The target was an MD-2-related lipid-recognition domain-containing protein from lice (Phthiraptera): MDLTQFVVFSLLSLAVFAGADECFRGAGLKENNRVSLSNCDKPPCLLKKKTTTTVELKFTPKQDVHKLTNAVYAEILGVPFPFIGVDGANVCEKIFDASTGAKASCPLQAGKDYIYKDQFKILEVYPKIKVLVHWALRNENNNDVLCFEVPAKIVS

The starting design was a 67-residue helical minibinder: QSIKEEFKEFLKEKIEYYEKQDEEMAEFLRAFLKIVEKIPEKNEEIFRKLFNFFKYYLYEYSKKKNQ

Co-folded model of the target and the binder:
Amino acid sequence: MDLTQFVVFSLLSLAVFAGADECFRGAGLKENNRVSLSNCDKPPCLLKKKTTTTVELKFTPKQDVHKLTNAVYAEILGVPFPFIGVDGANVCEKIFDASTGAKASCPLQAGKDYIYKDQFKILEVYPKIKVLVHWALRNENNNDVLCFEVPAKIVS
Amino acid sequence: QSIKEEFKEFLKEKIEYYEKQDEEMAEFLRAFLKIVEKIPEKNEEIFRKLFNFFKYYLYEYSKKKNQ
């Protein structure tokens, strides 16, 4: 269990990170003001088993969005694993108008500012490891409208 | 048989083992297997590391569960 090496970063770039150039990296959590995670002031975020982490993401779609689905996973040795119960959900009901705070719904307007609010449970069955949490929102064409990545540790 | 296929068979065996006694673990392994199926076979070193990790993790998990 002495392997804390992240030698597989290049493989992540080839297999997993094909679209990562558009994904927001967690290093700018505080500076960006666009991403808020409960119990995380600065990365790496401690994700305690049997607790729930809440997420708020500010975004402005570049095109009208008729359908919005999340993709939520962590990575083990460069291989993603999904967070159970949250990955693949339709999230149109979890969108709010950023200026008013009122609940919005799809379709979302291009150029308008929104806030996505969600949560995920840290299950007991997840291994206690360092991970890179990936959270994406994808439109009806399966293209990323928003994504971020943040270093984390799953703890007891 | 490739290391990828050996790892997939290991996961399938563990999924069957947990299906009736720990559905949460079975669901986690099923979700992970679907992802593994999409990863190119050429990444043998990654599969070896994942295989070793999961053998250790699931052994430890079952011991803690049964104390």
């Amino acid at each position: 269990m002495d392997l804390t090496q992240f030698v597989v970063f290049s493989l992540l770039s080839l297999a997993v990170f094909a679209g990562a150039d558009e994904c927001f990296r967690g290093a700018g959590l505080k500076e960006n003001n666009r991403v808020s995670l409960s119990n995380c002031d600065k990365p790496p975020c401690l994700l305690k088993k049997k607790t729930t982490t809440t997420v708020e993401l500010k975004f402005t779609p570049k095109q009208d969005v008729h359908k919005l689905t999340n993709a939520v996973y962590a990575e083990i040795l460069g291989v993603p694993f999904p967070f159970i119960g949250v990955d693949g959900a339709n999230v149109c009901e979890k969108i709010f108008d950023a200026s008013t705070g009122a609940k919005a719904s799809c379709p979302l307007q291009a150029g308008k500012d929104y806030i996505y609010k969600d949560q995920f449970k840290i299950l007991e069955v997840y291994p206690k490891i360092k991970v890179l949490v990936h959270w994406a929102l994808r439109n009806e064409n399966n293209n990323d409208v928003l994504c971020f990545e943040v270093p984390a540790k799953i703890v007891s | 048989q490739s290391i990828k296929e050996e790892f997939k068979e290991f996961l399938k065996e563990k999924i069957e083992y947990y299906e009736k006694q720990d559905e949460e673990m079975a669901e986690f392994l099923r979700a992970f297997l679907k992802i593994v199926e999409k990863i190119p076979e050429k990444n043998e070193e990654i599969f070896r590391k994942l295989f070793n990790f999961f053998k250790y993790y699931l052994y430890e998990y079952s011991k803690k569960k049964n104390q």

The site was largely hydrophobic. The binder's second and third helices covered two stretches of the target, one from Ile76 to Ile84, mixing strand and loop, and a loop from Leu123 to Ile129.

All structures, and all judgments of whether binding rose, fell or held, were computed rather than measured. Each candidate carried substitutions in the best binder so far, called the parent. Contact partners named below belong to the target.

## Candidate 1

Threonine went in place of Glu27, which lay against the target's Ile84, and histidine in place of Phe53, which touched Ile76, Pro127 and Ile129. Put simply, the binder was predicted to stick far less tightly. No reliable pose emerged. Polar histidine may have suited that greasy patch poorly, though threonine could share the blame.

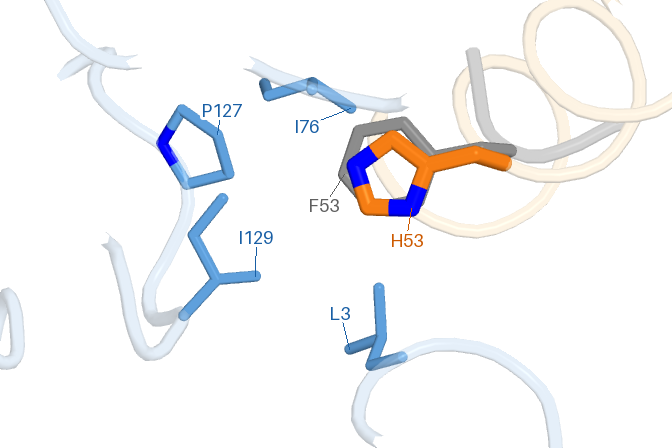
Histidine in place of Phe53 near Ile76, Pro127 and Ile129, with the old side chain gray, the new orange and target residues blue. Dashes in these pictures mark polar contacts in a single prediction; the discussion ignores those that don't recur across predictions.

## Candidate 2

Glutamate went in place of Lys64, which had no steady partner. With this substitution, the binder's predicted hold tightened. Glu64 formed a salt bridge with the target's Lys128, probably turning repulsion into attraction. This became the parent.

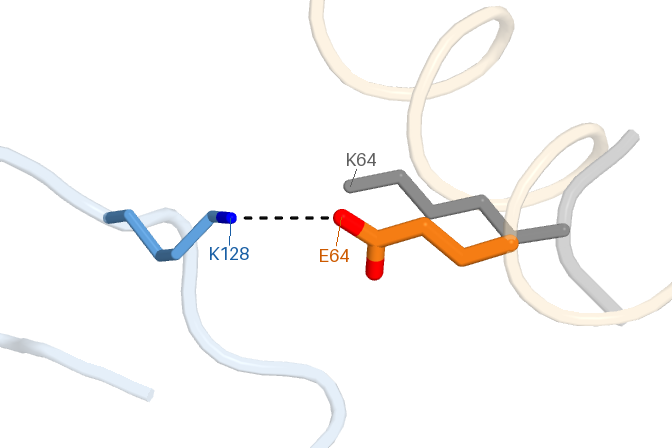
Glutamate in place of Lys64, with the target's Lys128.

## Candidate 3

Leucine went in place of both Phe32, which touched the target's Val79 and Phe81, and Ile35, which touched Phe81 and Pro82. The pair seemed, in the model, to hurt binding. Leu32 kept only Phe81, while Leu35 met Val79, Pro80 and Phe81. The accompanying loss of the Glu64 salt bridge and of Phe53's contact with Ile76 may have mattered.

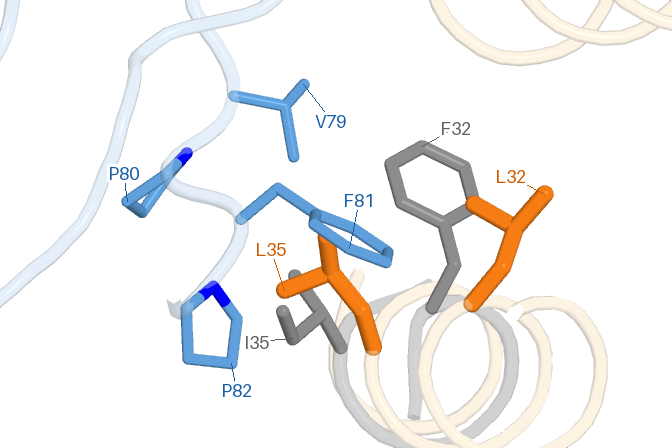
Leucines in place of Phe32 and Ile35, with the target's Val79 to Pro82.

## Candidate 4

This candidate had tyrosine in place of Glu27, valine in place of Phe32, glutamate in place of Asn52 and isoleucine in place of Phe53. Asn52 had no steady partner; the others touched the target's Ile84, Val79 and Phe81, and Ile76, Pro127 and Ile129, respectively. Versus the parent, it was predicted to bind worse. Tyr27 kept Ile84, Val32 only Phe81 and Ile53 only Ile129, but no single cause could be separated.

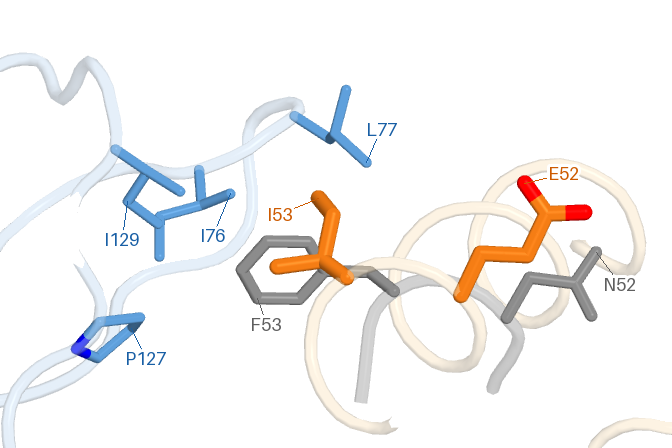
Isoleucine in place of Phe53 and glutamate in place of Asn52, with the target's Ile76, Leu77, Pro127 and Ile129.

## Candidate 5

Arginine went in place of Gln21, tyrosine in place of Phe28 and glutamine in place of Lys55. Only Phe28 had steady partners: the target's Phe81, Val125, Tyr126 and Pro127. Predicted binding went up, and this became the parent. Tyr28 lay against Pro82, Ile84, Val125 and Tyr126, while the binder's Phe53 and Phe54 took up Phe81. This repacking perhaps outweighed losing the bridge to Lys128, although the other two substitutions could have contributed.

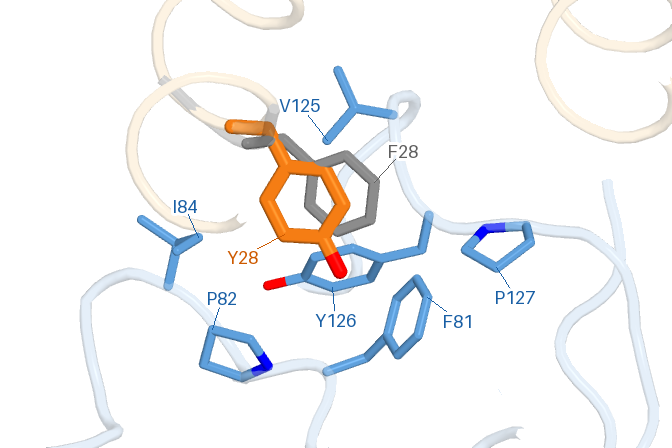
Tyrosine in place of Phe28, with the target's Phe81, Pro82, Ile84 and Val125 to Pro127.

## Candidate 6

Methionine went in place of Glu24, which touched the target's Val125, and valine in place of Ile35, now against Pro80 and Pro82. Once both were introduced, the modelled interaction weakened. Met24 kept Val125 and Val35 lost Pro82, but neither substitution was tested alone.

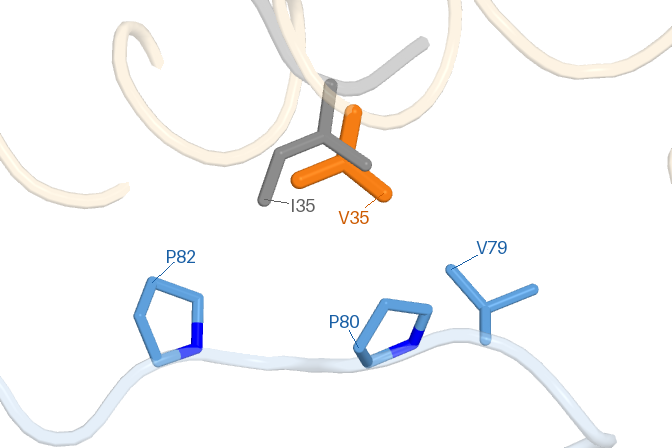
Valine in place of Ile35, with the target's Val79, Pro80 and Pro82.

## Candidate 7

This candidate had proline in place of Glu23, valine in place of Phe32, isoleucine in place of Phe53 and histidine in place of Tyr57. Glu23 had no steady partner, Phe32 touched the target's Val79 and Phe81, and Phe53 spanned Ile76, Leu77, Phe81, Pro127 and Ile129. Tyr57 touched Pro127 and hydrogen-bonded to the Val125 backbone.

In short, the binder was predicted to stick more tightly, and it became the parent. His57 kept both interactions and added Tyr126. Val32 held only Phe81 and Ile53 only Ile129, while the binder's Leu50 reached Ile76. Both smaller residues had also appeared in candidate 4, so their value apparently depended on their neighbours, or the gain arose elsewhere. Proline near the start of a helix may have steadied it.

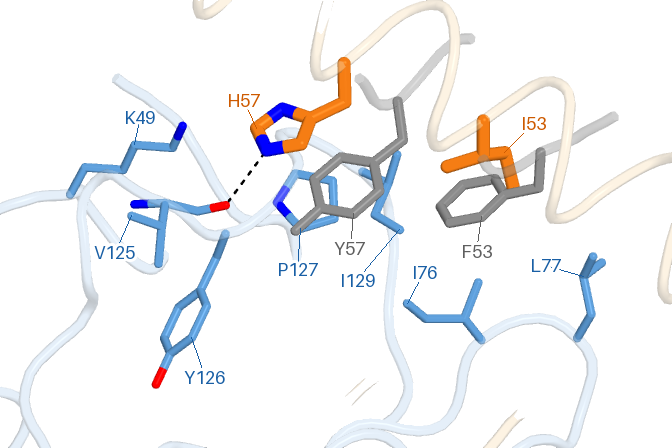
Isoleucine in place of Phe53 and histidine in place of Tyr57, with the target's Ile76, Leu77, Val125 to Pro127 and Ile129.

## Candidate 8

Phenylalanine went in place of Tyr18, which had no steady partner. Without the hydroxyl, the predicted hold loosened, and the parent stayed. Phe18 also remained off the interface, so the contacts offered no explanation.

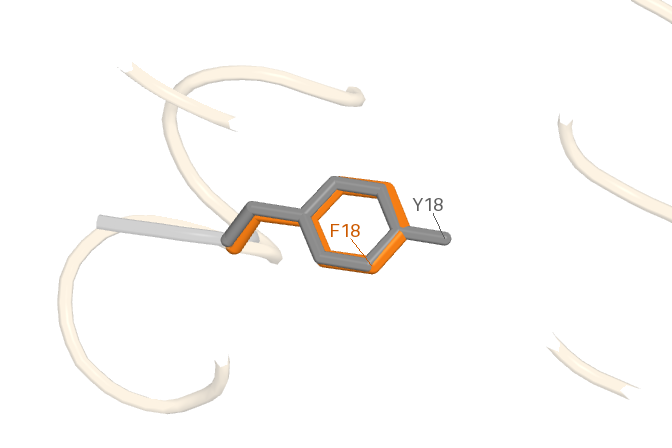
Phenylalanine in place of Tyr18, with no target residue near enough to draw.

## Candidate 9

Aspartate went in place of Glu24, glutamine in place of Tyr28, lysine in place of Leu50 and tyrosine in place of Glu64. Glu24 touched the target's Val125; Tyr28, Ile84 and Val125 to Pro127; and Leu50, Ile76, Leu77 and Phe81. Glu64 again bridged to Lys128. The set appeared to hurt computed binding badly, leaving no trustworthy pose. Putting polar groups on both hydrophobic patches while removing a salt bridge was probably too much.

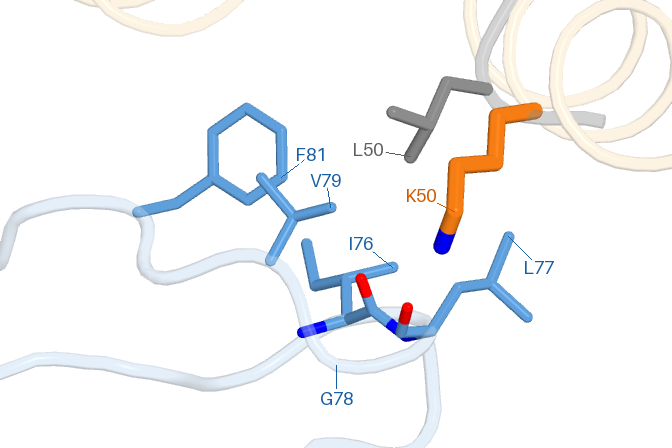
Lysine in place of Leu50, overlaid on the parent's pose, with the target's Ile76 to Val79 and Phe81.

## Candidate 10

Phenylalanine went in place of Tyr28 and tyrosine in place of His57, restoring the starting residues against the target's Val125 to Pro127. Versus the parent, this was predicted to bind far worse. Both rings kept their partners, but the binder's Ile53 lost Ile129, and Tyr61 lost Glu124 and Val125. The bulkier Tyr57 may have displaced its neighbours, though the missing hydroxyl at 28 could also have mattered.

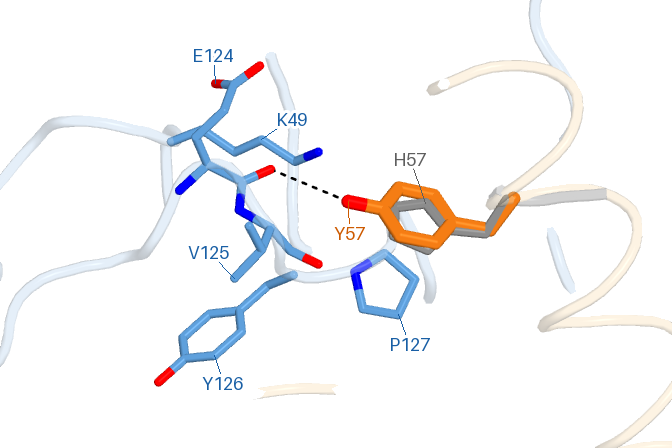
Tyrosine in place of His57, with the target's Lys49 and Glu124 to Pro127.

## Candidate 11

Valine went in place of Leu50, which touched the target's Ile76, Leu77 and Phe81. Predicted binding went down. Val50 kept Leu77 and Phe81 but was apparently too short to reach Ile76.

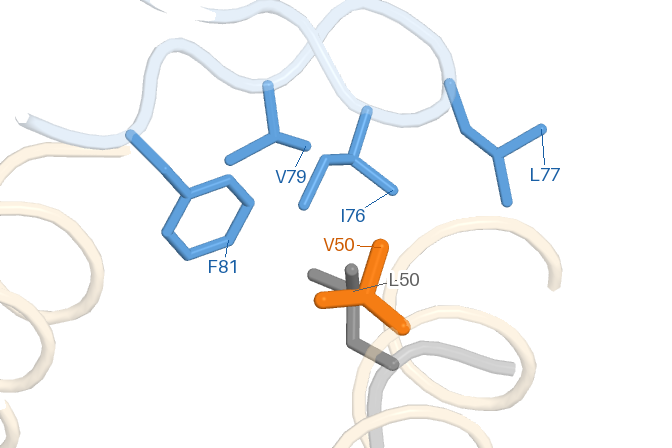
Valine in place of Leu50, with the target's Ile76, Leu77, Val79 and Phe81.

## Candidate 12

Tyrosine went in place of Glu24, beside the target's Val125, and methionine in place of Leu50, beside Ile76, Leu77 and Phe81. Once these were introduced, the modelled interaction weakened sharply. Tyr24 moved to Leu123, and Met50 lay on Val79 and Phe81. Ile76 was again abandoned, suggesting that leucine's shape mattered beyond its hydrophobicity, though Tyr24 clouded the comparison.

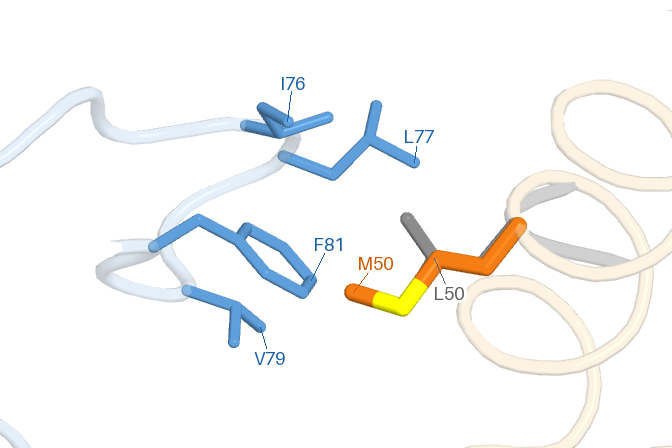
Methionine in place of Leu50, with the target's Ile76, Leu77, Val79 and Phe81.

## Candidate 13

Threonine went in place of Glu24 and isoleucine in place of Tyr28. Both originals touched the target's Val125, and Tyr28 also covered Ile84, Tyr126 and Pro127. Put simply, the binder was expected to stick much less tightly. The pose shifted: Ile28 landed on Ile76, Phe81 and Ile129, Thr24 grazed Leu77, and the bridge to Lys128 broke. The ring had probably helped fix the binder's position.

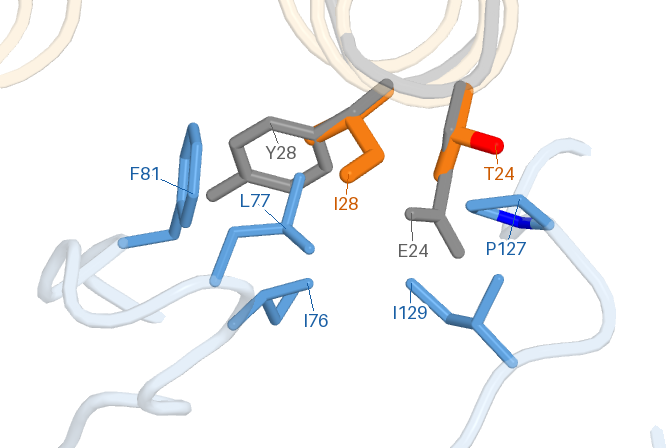
Isoleucine in place of Tyr28 and threonine in place of Glu24, with the target's Ile76, Leu77, Phe81, Pro127 and Ile129.

## Candidate 14

Arginine went in place of Glu24, tryptophan in place of both Met25 and Tyr28, and leucine in place of Ile46. The first three clustered on the target's Val125, while Ile46 brushed Leu77 and Val79. With these, the predicted hold loosened greatly. Both tryptophans kept the old partners, Leu46 packed more closely and Arg24 moved to Leu123. However, Leu50 lost Ile76, Tyr61 lost Val125 and Glu64 lost Lys128, perhaps because added bulk pushed the third helix aside.

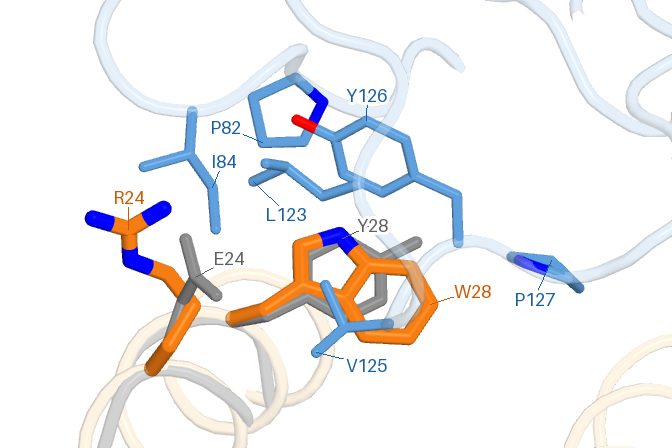
Tryptophan in place of Tyr28 and arginine in place of Glu24, with the target's Ile84, Leu123 and Val125 to Pro127.

## Candidate 15

Leucine went in place of His57, which hydrogen-bonded to the target's Val125 backbone, and asparagine in place of Tyr61, which lay on Glu124 and Val125. The pair seemed very damaging to predicted binding, and no dependable pose was found. Leucine's side chain cannot hydrogen-bond and asparagine offers little packing surface, so either could have been responsible.

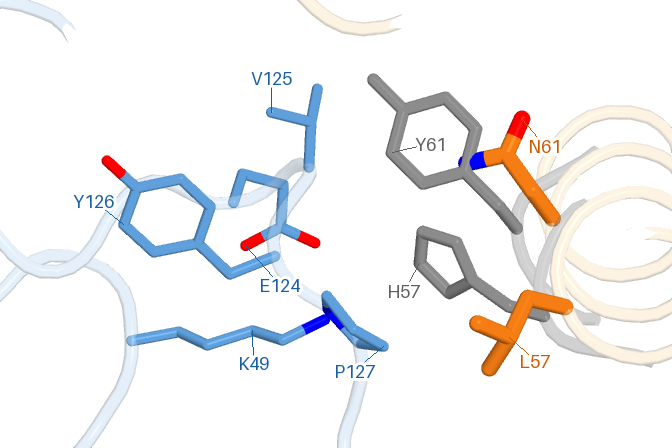
Leucine in place of His57 and asparagine in place of Tyr61, with the target's Lys49 and Glu124 to Pro127.

## Candidate 16

Valine went in place of Ile35, now touching only the target's Phe81, and glutamate in place of Asn43, a loop residue without a steady partner. Versus the parent, this was predicted to bind better, and it was carried forward. Val35 kept Phe81 and Glu43 gained no partner, leaving the improvement unexplained. Unlike in candidate 6, valine cost no contact here.

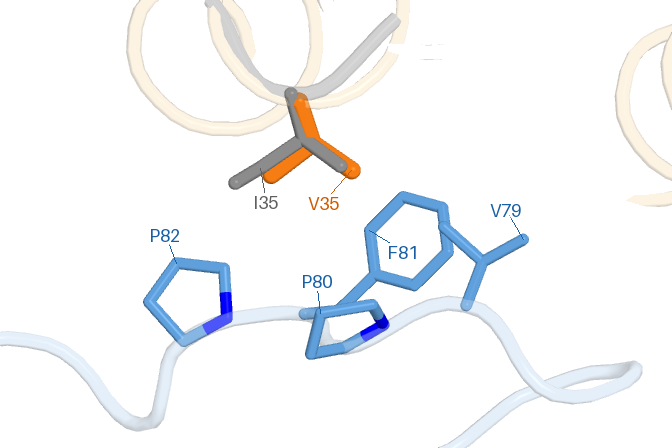
Valine in place of Ile35, with the target's Val79 to Pro82.

## Candidate 17

Valine went in place of Met25, which touched the target's Val125. Computed binding went down. Val25 still reached that residue, but Glu24 lost it, Tyr28 lost Pro127 and His57 lost its backbone hydrogen bond. Methionine's long, flexible chain had probably helped seat the loop.

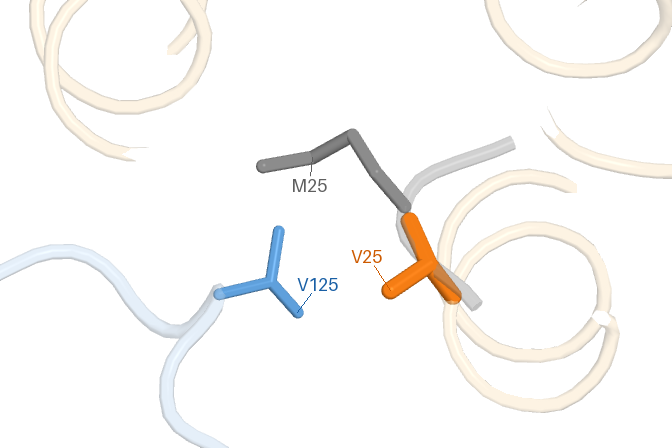
Valine in place of Met25, with the target's Val125.

## Candidate 18

Valine went in place of Glu24, also against the target's Val125. Once it was introduced, the predicted interaction persisted essentially unaltered, and the parent stayed. Val24 kept the same contact, suggesting that the negative charge was dispensable.

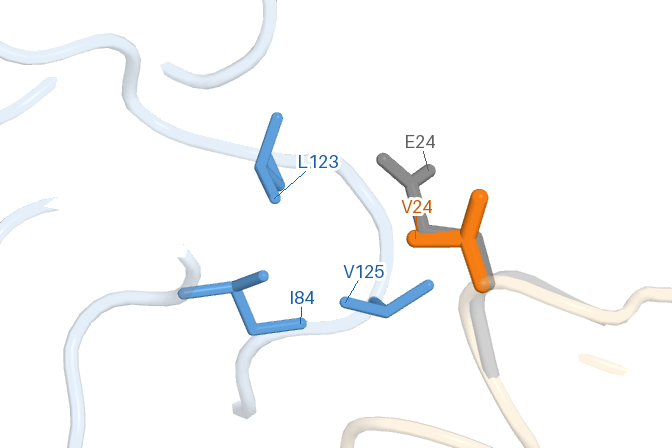
Valine in place of Glu24, with the target's Ile84, Leu123 and Val125.

## The resulting design

Candidate 16, which inherited the substitutions of candidates 2, 5 and 7, was the best overall. It had a confidently modelled interface and was predicted to bind far better than the starting design.

Its sequence was: QSIKEEFKEFLKEKIEYYEKRDPEMAEYLRAVLKVVEKIPEKEEEIFRKLFNIFQYHLYEYSKEKNQ

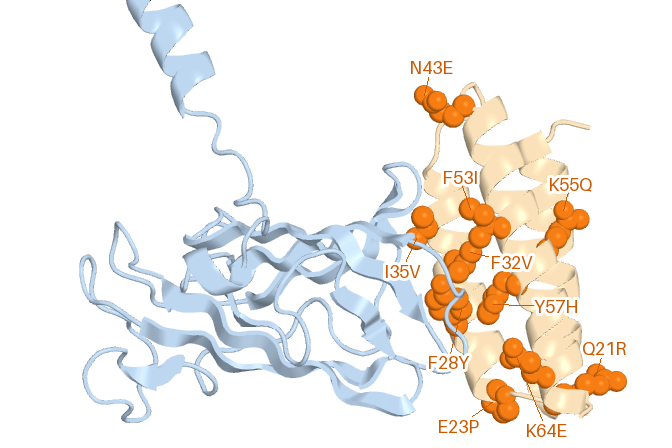
The final complex, with the target pale blue, the binder pale orange and side chains differing from the start as orange spheres.

On the target's Val125 to Pro127 loop, the predictions favored a binder with tyrosine at 28, methionine at 25, a compact hydrogen-bonding histidine at 57 and the ring of Tyr61. Position 24 accepted glutamate or valine. Over Ile76, Leu77, Phe81 and Ile129, they favored leucine at 50, supported by nonpolar Val32, Val35, Ile53 and Phe54. At the rim, they favored complementary charges: the binder's Glu60 and Glu64 met Lys128, and its Lys65 met Glu124.

The predictions disfavored shortening Met25 or Leu50, or removing the hydroxyl of Tyr18. On the less certain evidence of combined substitutions, they also disfavored polar side chains at 50 or 53, replacing Tyr28 or His57, and crowding the target's Val125 with bulky residues.